# Mutations at the interface between a minibinder and a Brevundimonas PDZ domain

Target, from a Brevundimonas PDZ domain-containing protein: MADERIWFAPLPSVSEPFPRDRLGLAMMPGDRRLEVVHVAANSPALAAGFVVGDQIVKVGGEAVTDETKSRLQRTGRGTVGTVVKLETASGAVRSVELADYF

Starting binder, 90 residues: SSSEAALAATGLTRDDAVFMMRMANKFAKRNKKEPEVKGPMYRLFKGLRALIKNGDIERFIKALEEAAKSKNSNIRDLANFLRNIIDSKR

A model of the two together, with the target as the first chain:
Amino acid sequence: MADERIWFAPLPSVSEPFPRDRLGLAMMPGDRRLEVVHVAANSPALAAGFVVGDQIVKVGGEAVTDETKSRLQRTGRGTVGTVVKLETASGAVRSVELADYF
Amino acid sequence: SSSEAALAATGLTRDDAVFMMRMANKFAKRNKKEPEVKGPMYRLFKGLRALIKNGDIERFIKALEEAAKSKNSNIRDLANFLRNIIDSKR
């Protein structure tokens, strides 16, 4: 996982904005998968074809684990234009380009 | 009602709060985790109930922030999941 900041840490104050979600998925963690429970209107995830009930089994080509879940949580709040690859249990691989949908 | 007005200020509806409670309950059952008496998960559920019943956004947010800092990864996962629901609906 590439981290391009040597001072990577959560931003603690009002003077540094809290990162907002740029992916558009609310995903319930489960056993080796993430279940999509909501897809935000006008979001990159909606544009990529996600629907409620989708089961995500890979993140960036890696299986869903505690580590990849944490990484996805951070990555989904990353820079506009970043592409996140998610694979569903049906085998569909969807590339989601982050954007401000709010 | 005053509860609905408080939720509207956050961009959430009462149905969104009920949805979050349903999802929190589902999360807890899936992980076979019982709320600790006086623990962060217990307070998060009480915060959700207060949000739904009274529109007490401050109590809920306080409980959510506490859960997000828990040493227990399941409690942090629940907090982050609820934060993502909030972001996706506002």
């Amino acid at each position: 996982m590439a981290d391009e900041r040597i001072w990577f840490a959560p931003l603690p104050s009002v003077s540094e904005p809290f990162p907002r979600d740029r992916l558009g998925l609310a995903m319930m963690p489960g056993d080796r998968r993430l279940e999509v429970v909501h897809v935000a209107a006008n979001s990159p995830a909606l544009a990529a074809g996600f629907v409620v009930g989708d089961q995500i089994v890979k993140v960036g080509g890696e299986a869903v684990t505690d580590e990849t879940k944490s990484r996805l949580q951070r990555t989904g709040r990353g820079t506009v234009g970043t592409v996140v690859k998610l694979e569903t249990a049906s085998g569909a691989v969807r590339s989601v380009e982050l954007a401000d949908y709010f | 009602s005053s509860s609905e007005a408080a939720l509207a200020a956050t961009g959430l509806t009462r149905d969104d709060a009920v949805f979050m409670m349903r999802m929190a309950n589902k999360f807890a059952k899936r992980n076979k985790k019982e709320p600790e008496v006086k623990g962060p998960m217990y307070r998060l559920f009480k915060g959700l109930r207060a949000l739904i019943k009274n529109g007490d956004i401050e109590r809920f947010i306080k409980a959510l922030e506490e859960a997000a800092k828990s040493k227990n990864s399941n409690i942090r996962d629940l907090a982050n999941f609820l934060r993502n629901i909030i972001d996706s609906k506002r």

The site centres on a hydrophobic strand surface formed by the target's Met27, Met28, Pro29 and Val37. Around it lie the target's Glu35 and His38, a loop bearing Arg20 and Asp21, and a helix bearing Gln73 and Arg77. The binder meets this surface mainly with helices 2 and 5.

All structures, and all judgements of how a mutation affects binding, come from computation rather than measurement. Each variant is compared with its parent, the best design up to that point.

## The margins of the interface

With Phe27→Met + Arg90→Asp, predicted affinity falls sharply. In the parent, Phe27 of helix 2 rests against the target's Pro29, and the terminal Arg90 lies near the like-charged target Arg20. Reversing that charge looks helpful, and losing an aromatic ring against proline looks costly, but the variant has no reliable pose and the two effects cannot be separated.

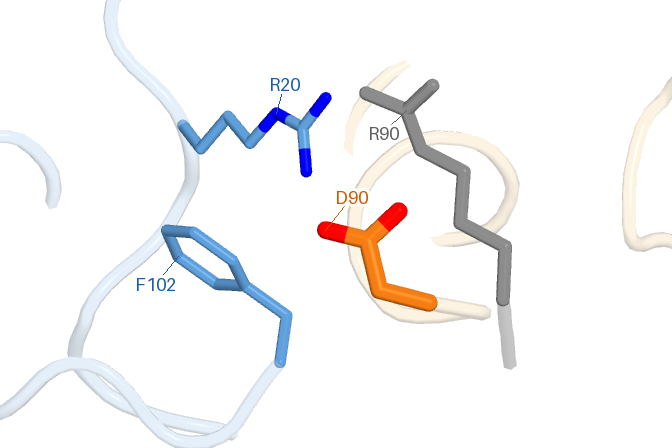
Arg90→Asp overlaid on the parent's pose near the target's Arg20 and Phe102, with the old side chain gray, the new one orange and target residues blue. Throughout, dashed lines are the polar contacts of just the one model drawn; the discussion ignores those that don't recur across predictions.

Asn80→Asp, in helix 5, makes predicted binding stronger. Where the asparagine lay against the target's Gln73, the aspartate forms salt bridges with the target's Arg74 and Arg77. The pose shifts, moving the binder's Asp77 away from the target's acidic Asp66 and into a hydrogen bond with its Ser70. A carboxylate plausibly suits this arginine-rich stretch, and the variant becomes the parent.

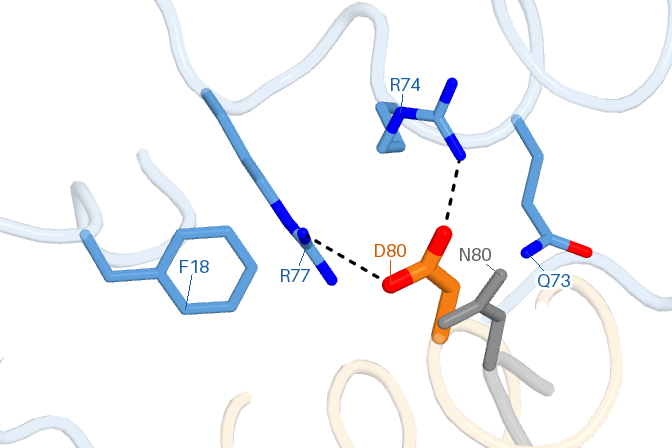
Asn80→Asp beside the target's Gln73, Arg74 and Arg77.

Computed binding goes down steeply with Lys89→Asn, at the end of helix 5. Both side chains touch the target's His38, but the binder moves and its Phe19 loses the target's Val37. The long lysine may help to seat the binder, although the local contacts do not explain so large a loss.

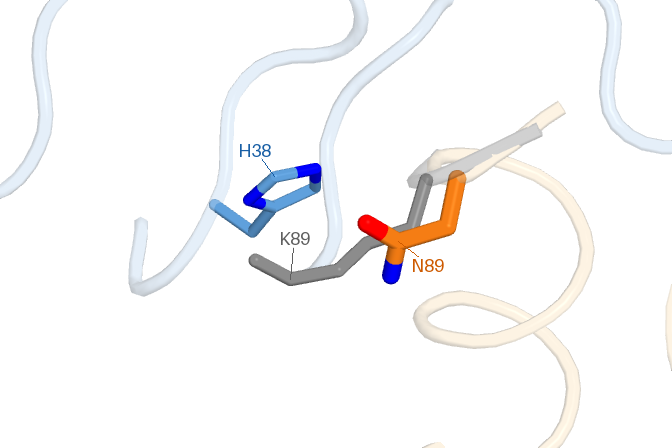
Lys89→Asn at the target's His38, with the old binder overlaid on the new pose.

The variant Leu12→His + Asp77→Gln scores far below the parent. Leu12, in a binder loop, had touched the target's Trp7, while Asp77 of helix 5 had hydrogen-bonded to the target's Ser70. No dependable complex is predicted, and either the more polar loop residue or the longer, uncharged glutamine could be responsible.

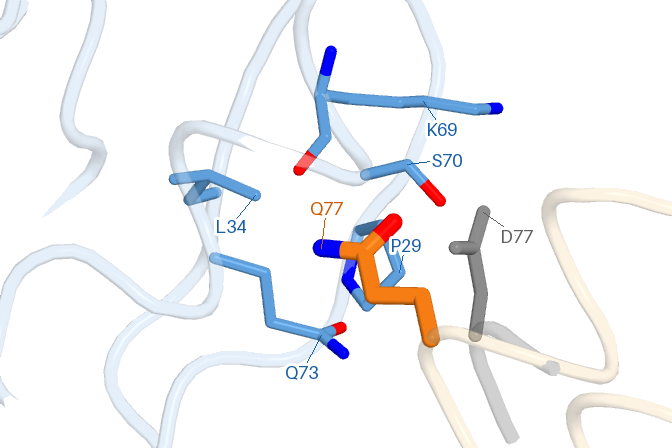
Asp77→Gln overlaid on the parent's pose near the target's Lys69, Ser70 and Gln73.

## The hydrophobic patch and its charged neighbours

For Phe81→Glu + Arg83→Tyr, both in helix 5, the predicted effect is strongly negative. Phe81 had covered the target's Met27, Met28 and Val37, and Arg83 had lain against its Phe8 and Phe18. The variant's placement is uncertain. Putting a charge on a nonpolar patch is the likelier cause, though the tyrosine may contribute.

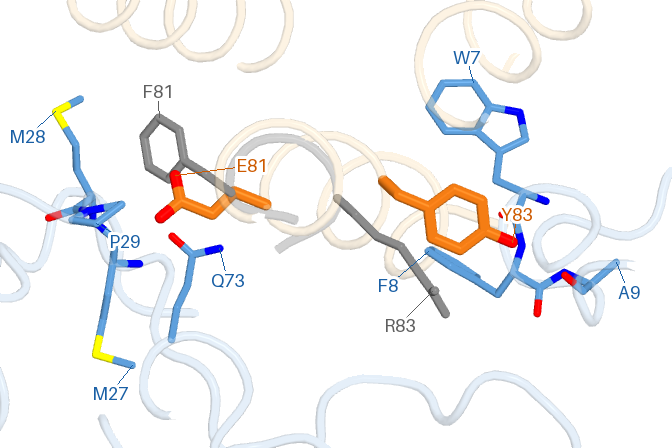
Phe81→Glu + Arg83→Tyr overlaid on the parent's pose, with the target's Phe8, Met27, Met28 and Pro29.

Lys26→Phe, in helix 2, leaves predicted binding much weaker, and no convincing pose emerges. The lysine does two jobs in the parent: its aliphatic stem lies on the target's Met28, and its amine pairs with the target's Glu35. A phenyl ring could supply only the first and may be too bulky.

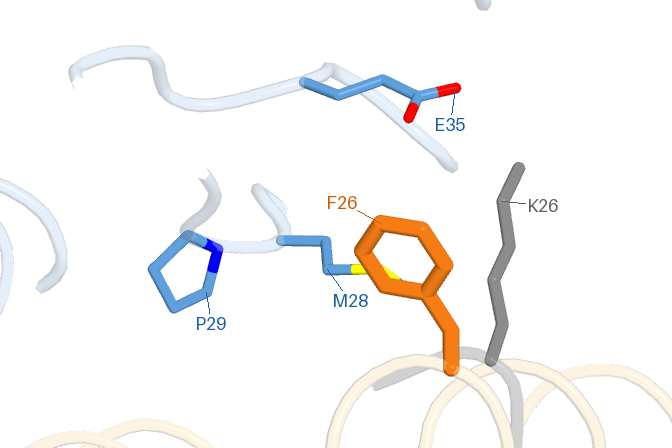
Lys26→Phe overlaid on the parent's pose near the target's Met28, Pro29 and Glu35.

Predicted affinity also drops heavily with Asp80→Tyr. Tyrosine cannot reproduce the salt bridges to the target's Arg74 and Arg77, and the complex is no longer modelled with confidence. Since neutral asparagine did allow a pose here, bulk probably matters as well as charge.

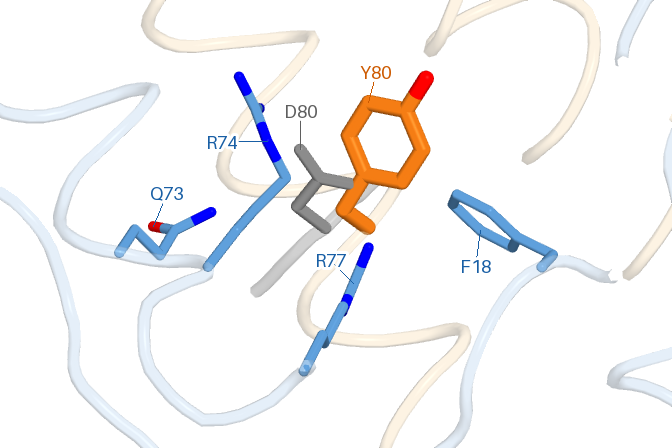
Asp80→Tyr overlaid on the parent's pose beside the target's Gln73, Arg74 and Arg77.

## The polar contacts of helix 5

Asp87→Trp leaves computed binding essentially unchanged. The aspartate had hydrogen-bonded to the backbone of the target's Asp21. In a shifted pose, the indole spreads over the target's Phe18 to Asp21 and Phe102, bonding to the backbone of Pro19. This loop evidently has room for a large residue, but the added contact brings no net gain, so Asp87 stays.

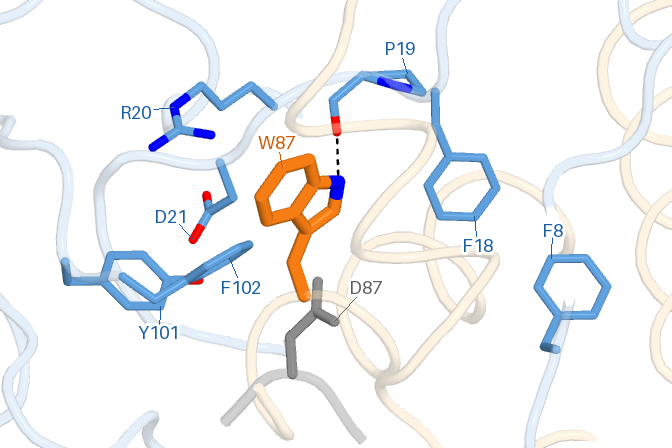
Asp87→Trp among the target's Phe18, Pro19, Arg20, Asp21 and Phe102.

With Asp77→Asn, predicted binding is weaker. The asparagine still touches the target's Ser70, but the pose moves and the hydrogen bonds to that serine and to the target's Gln73 disappear. Because the two side chains are nearly the same size, the carboxylate's charge or its strength as an acceptor is probably what counts.

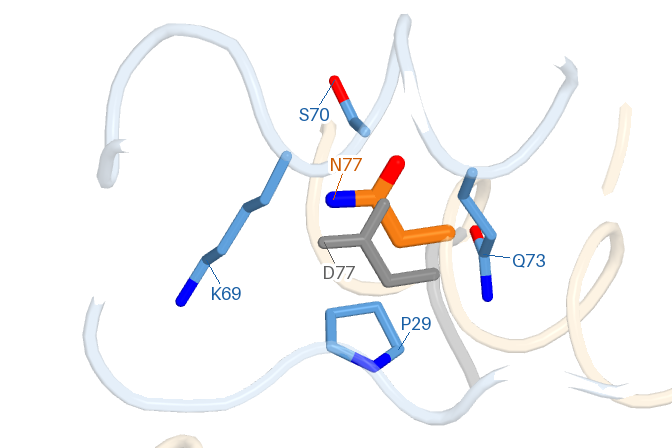
Asp77→Asn near the target's Lys69, Ser70 and Gln73.

Predicted affinity rises with Thr10→Tyr + Ser88→Thr. Position 10, in helix 1, goes from grazing the target's Glu4 and Trp7 to making no lasting contact. Ser88 had hydrogen-bonded to the target's His38, whereas Thr88 keeps a backbone-mediated bond to that residue and also nestles against the target's Gly24, Leu25 and Ala40. The added methyl group may fill a shallow hollow, though neither mutation is tested alone.

As the pose adjusts, the binder's Asn84 regains a hydrogen bond to the target's Gln73, while its Asp77 and Asp80 release the target's Ser70 and Arg74, respectively. Those two pairings therefore seem dispensable. Both mutations pass into the new parent.

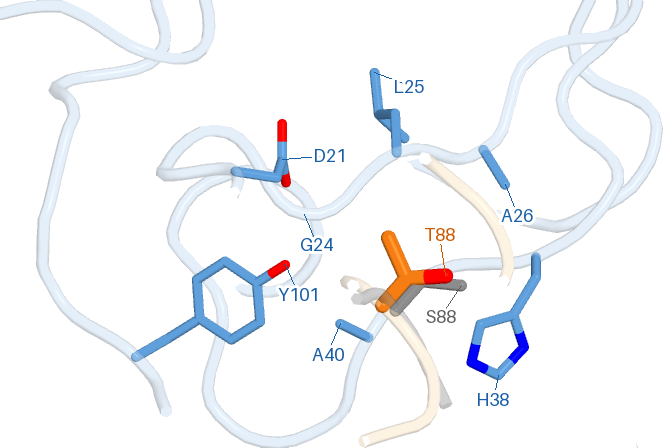
Ser88→Thr with the target's Gly24, Leu25, His38 and Ala40.

## The flanks of helices 2 and 5

The predicted effect of Arg30→Met + Arg83→Leu is about neutral. In helix 2, Met30 keeps the contact with the target's Met28 but gives up the salt bridge to its Glu35. Leu83 only brushes the target's Arg77, on which Arg83 had rested. Neither binder arginine appears essential, perhaps because Lys26 still pairs with Glu35 and Asp80 recovers its bridge to the target's Arg74. The parent is retained.

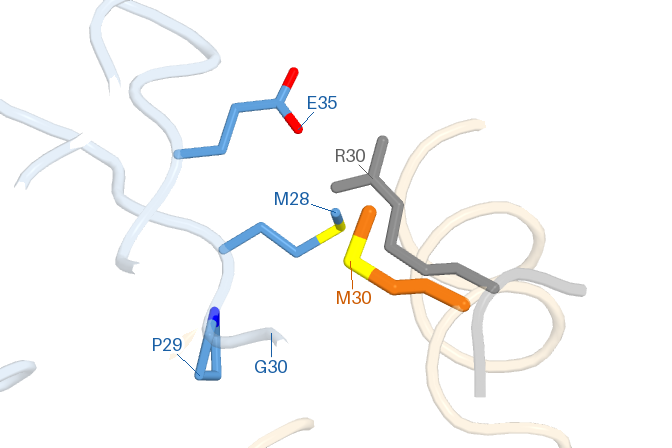
Arg30→Met beside the target's Met28, Pro29 and Glu35.

Arg83→Leu + Thr88→Phe sends computed binding far down. Leu83 now meets the target's Val14, and Phe88 lies across the target's Asp21, Gly24, Leu25, Ala26 and His38 without the backbone hydrogen bond. The binder shifts, pulling its Phe19 off the target's Val37 and its Arg30 off Met28. As Leu83 was tolerated in the preceding variant, an oversized ring at position 88 is the more probable cause.

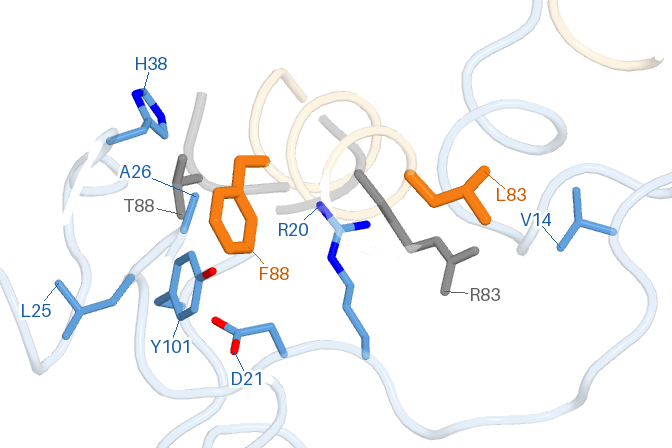
Arg83→Leu + Thr88→Phe with the target's Val14, Asp21, Leu25, Ala26 and His38.

Phe19→Leu + Asp87→Leu scores well below the parent, a large loss. In helix 2, Leu19 fails to hold the target's Val37 as the phenylalanine did. Leu87 scarcely reaches the target, forfeiting the aspartate's hydrogen bonds to the Arg20–Asp21 loop and its salt bridge with the target's Arg77. Both helices lose contacts, so either mutation could account for the result.

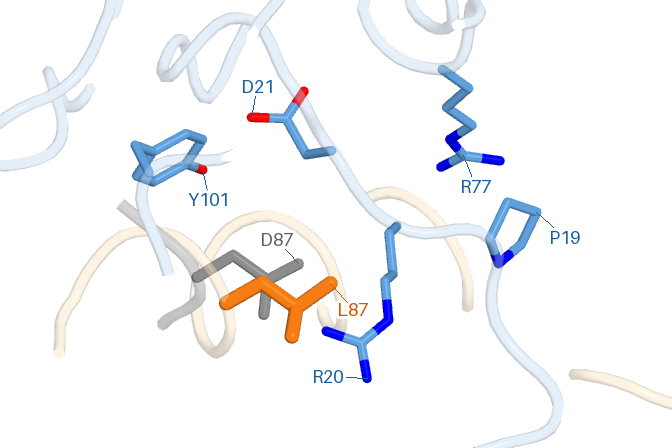
Asp87→Leu near the target's Arg20, Asp21 and Arg77.

## The surface around the target's Val37

Predicted binding is far weaker with Phe81→Trp. The parent's phenylalanine fits against the target's Met27, Met28, Pro29 and Val37, while the tryptophan variant cannot be placed reliably. Together with the earlier glutamate variant, this suggests that the position needs the right shape as well as a nonpolar surface.

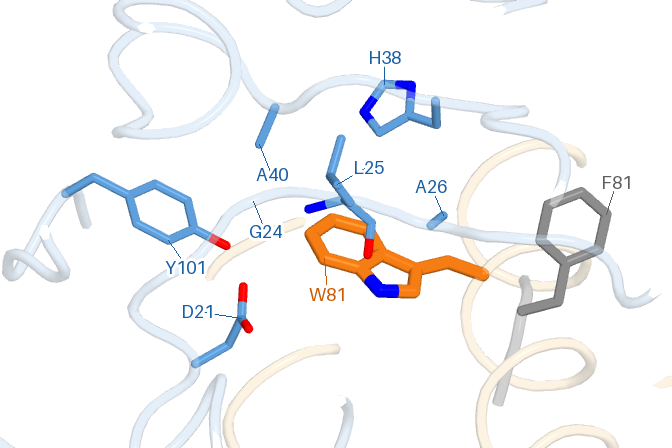
Phe81→Trp, shown with the target's Gly24, Leu25, Ala26 and His38.

Phe19→Met has a strongly negative predicted effect. The methionine makes no persistent contact with the target, so the packing on Val37 is lost and the pose shifts. This single mutation suggests that a flexible hydrophobic chain is a poor substitute for the rigid ring.

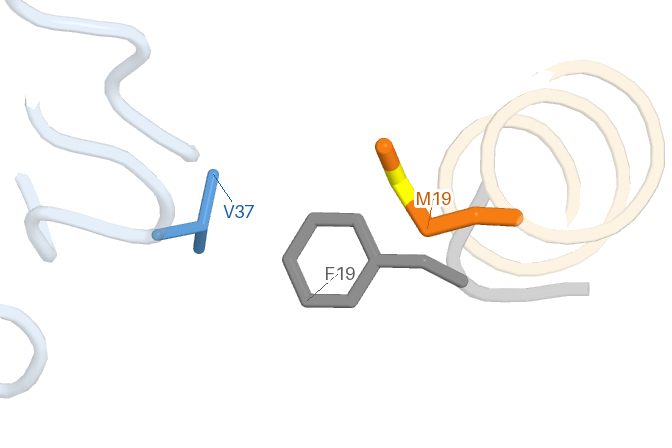
Phe19→Met beside the target's Val37.

With Phe19→Trp + Met23→Phe, predicted affinity falls a long way. These residues lie a turn apart on helix 2, and both originally touch the target's Val37, with Met23 also reaching its Met28. Enlarging them together may overcrowd the surface, but there is no trustworthy pose to show which is at fault.

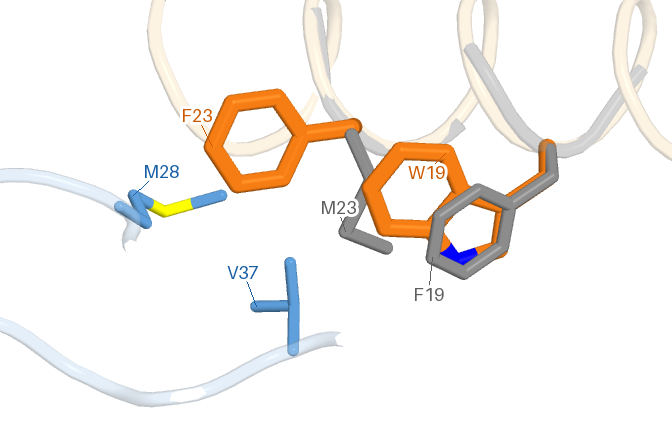
Phe19→Trp + Met23→Phe overlaid on the parent's pose near the target's Met28 and Val37.

Computed binding goes down for Phe19→Asp + Glu65→Gln. Asp19 loses the target's Val37, while Gln65 of helix 4 reaches the target's Phe18, where the glutamate had no stable contact. In the altered pose, the binder's Met23 leaves the hydrophobic patch and its Lys26 parts from the target's Glu35. New contacts from helix 5 to the target's Ala26 may compensate in part, but it is unclear why this loss is milder than with Met19.

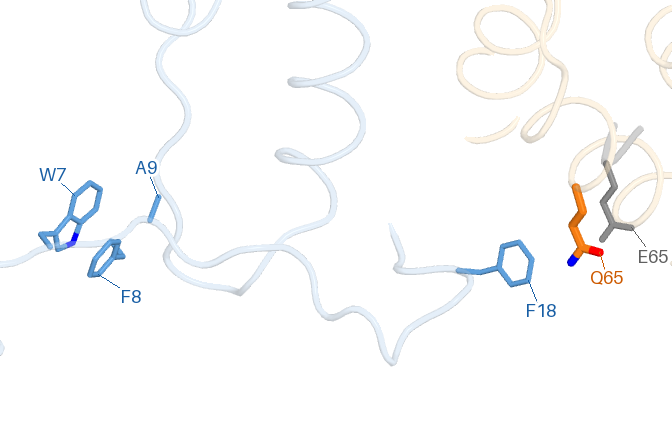
Glu65→Gln near the target's Trp7, Phe8 and Phe18.

## What the target asks of a binder

The best design carries Thr10→Tyr + Asn80→Asp + Ser88→Thr. It scores far above the starting binder, and its interface is predicted with confidence.

Final sequence: SSSEAALAAYGLTRDDAVFMMRMANKFAKRNKKEPEVKGPMYRLFKGLRALIKNGDIERFIKALEEAAKSKNSNIRDLADFLRNIIDTKR

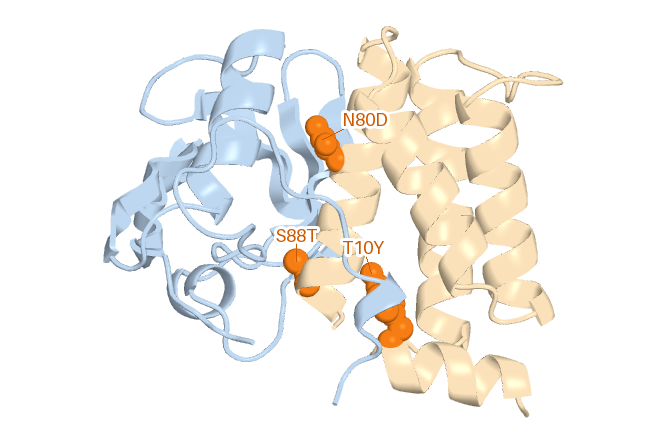
The final complex, with the target pale blue, the binder pale orange and the side chains that differ from the start as orange spheres.

The predictions favor phenylalanine at binder positions 19 and 81, covering the target's Val37 and its Met27–Pro29 strand. The binder's Met23 and Phe27 complete this patch, although neither is varied alone. At its edges, long basic side chains are preferred: Lys26 for the target's Met28 and Glu35, and Lys89 for its His38.

Along helix 5, aspartate is favored at binder positions 77 and 80. Asp80 ends up against the target's Gln73 without its earlier salt bridges, so any advantage may reflect the generally positive surroundings more than a fixed pairing. The binder's Asn84 and Asp87 add polar contacts to the target's Arg77, and a compact threonine at 88 appears to suit the hollow by the target's Gly24, Leu25 and Ala40. Binder positions 30, 83 and 87 show some latitude.

The predictions argue against replacing Phe19 or Phe81, even with other hydrophobic residues, against shortening Lys89 to asparagine or neutralizing Asp77, and against aromatic bulk at positions 26, 80 and probably 88.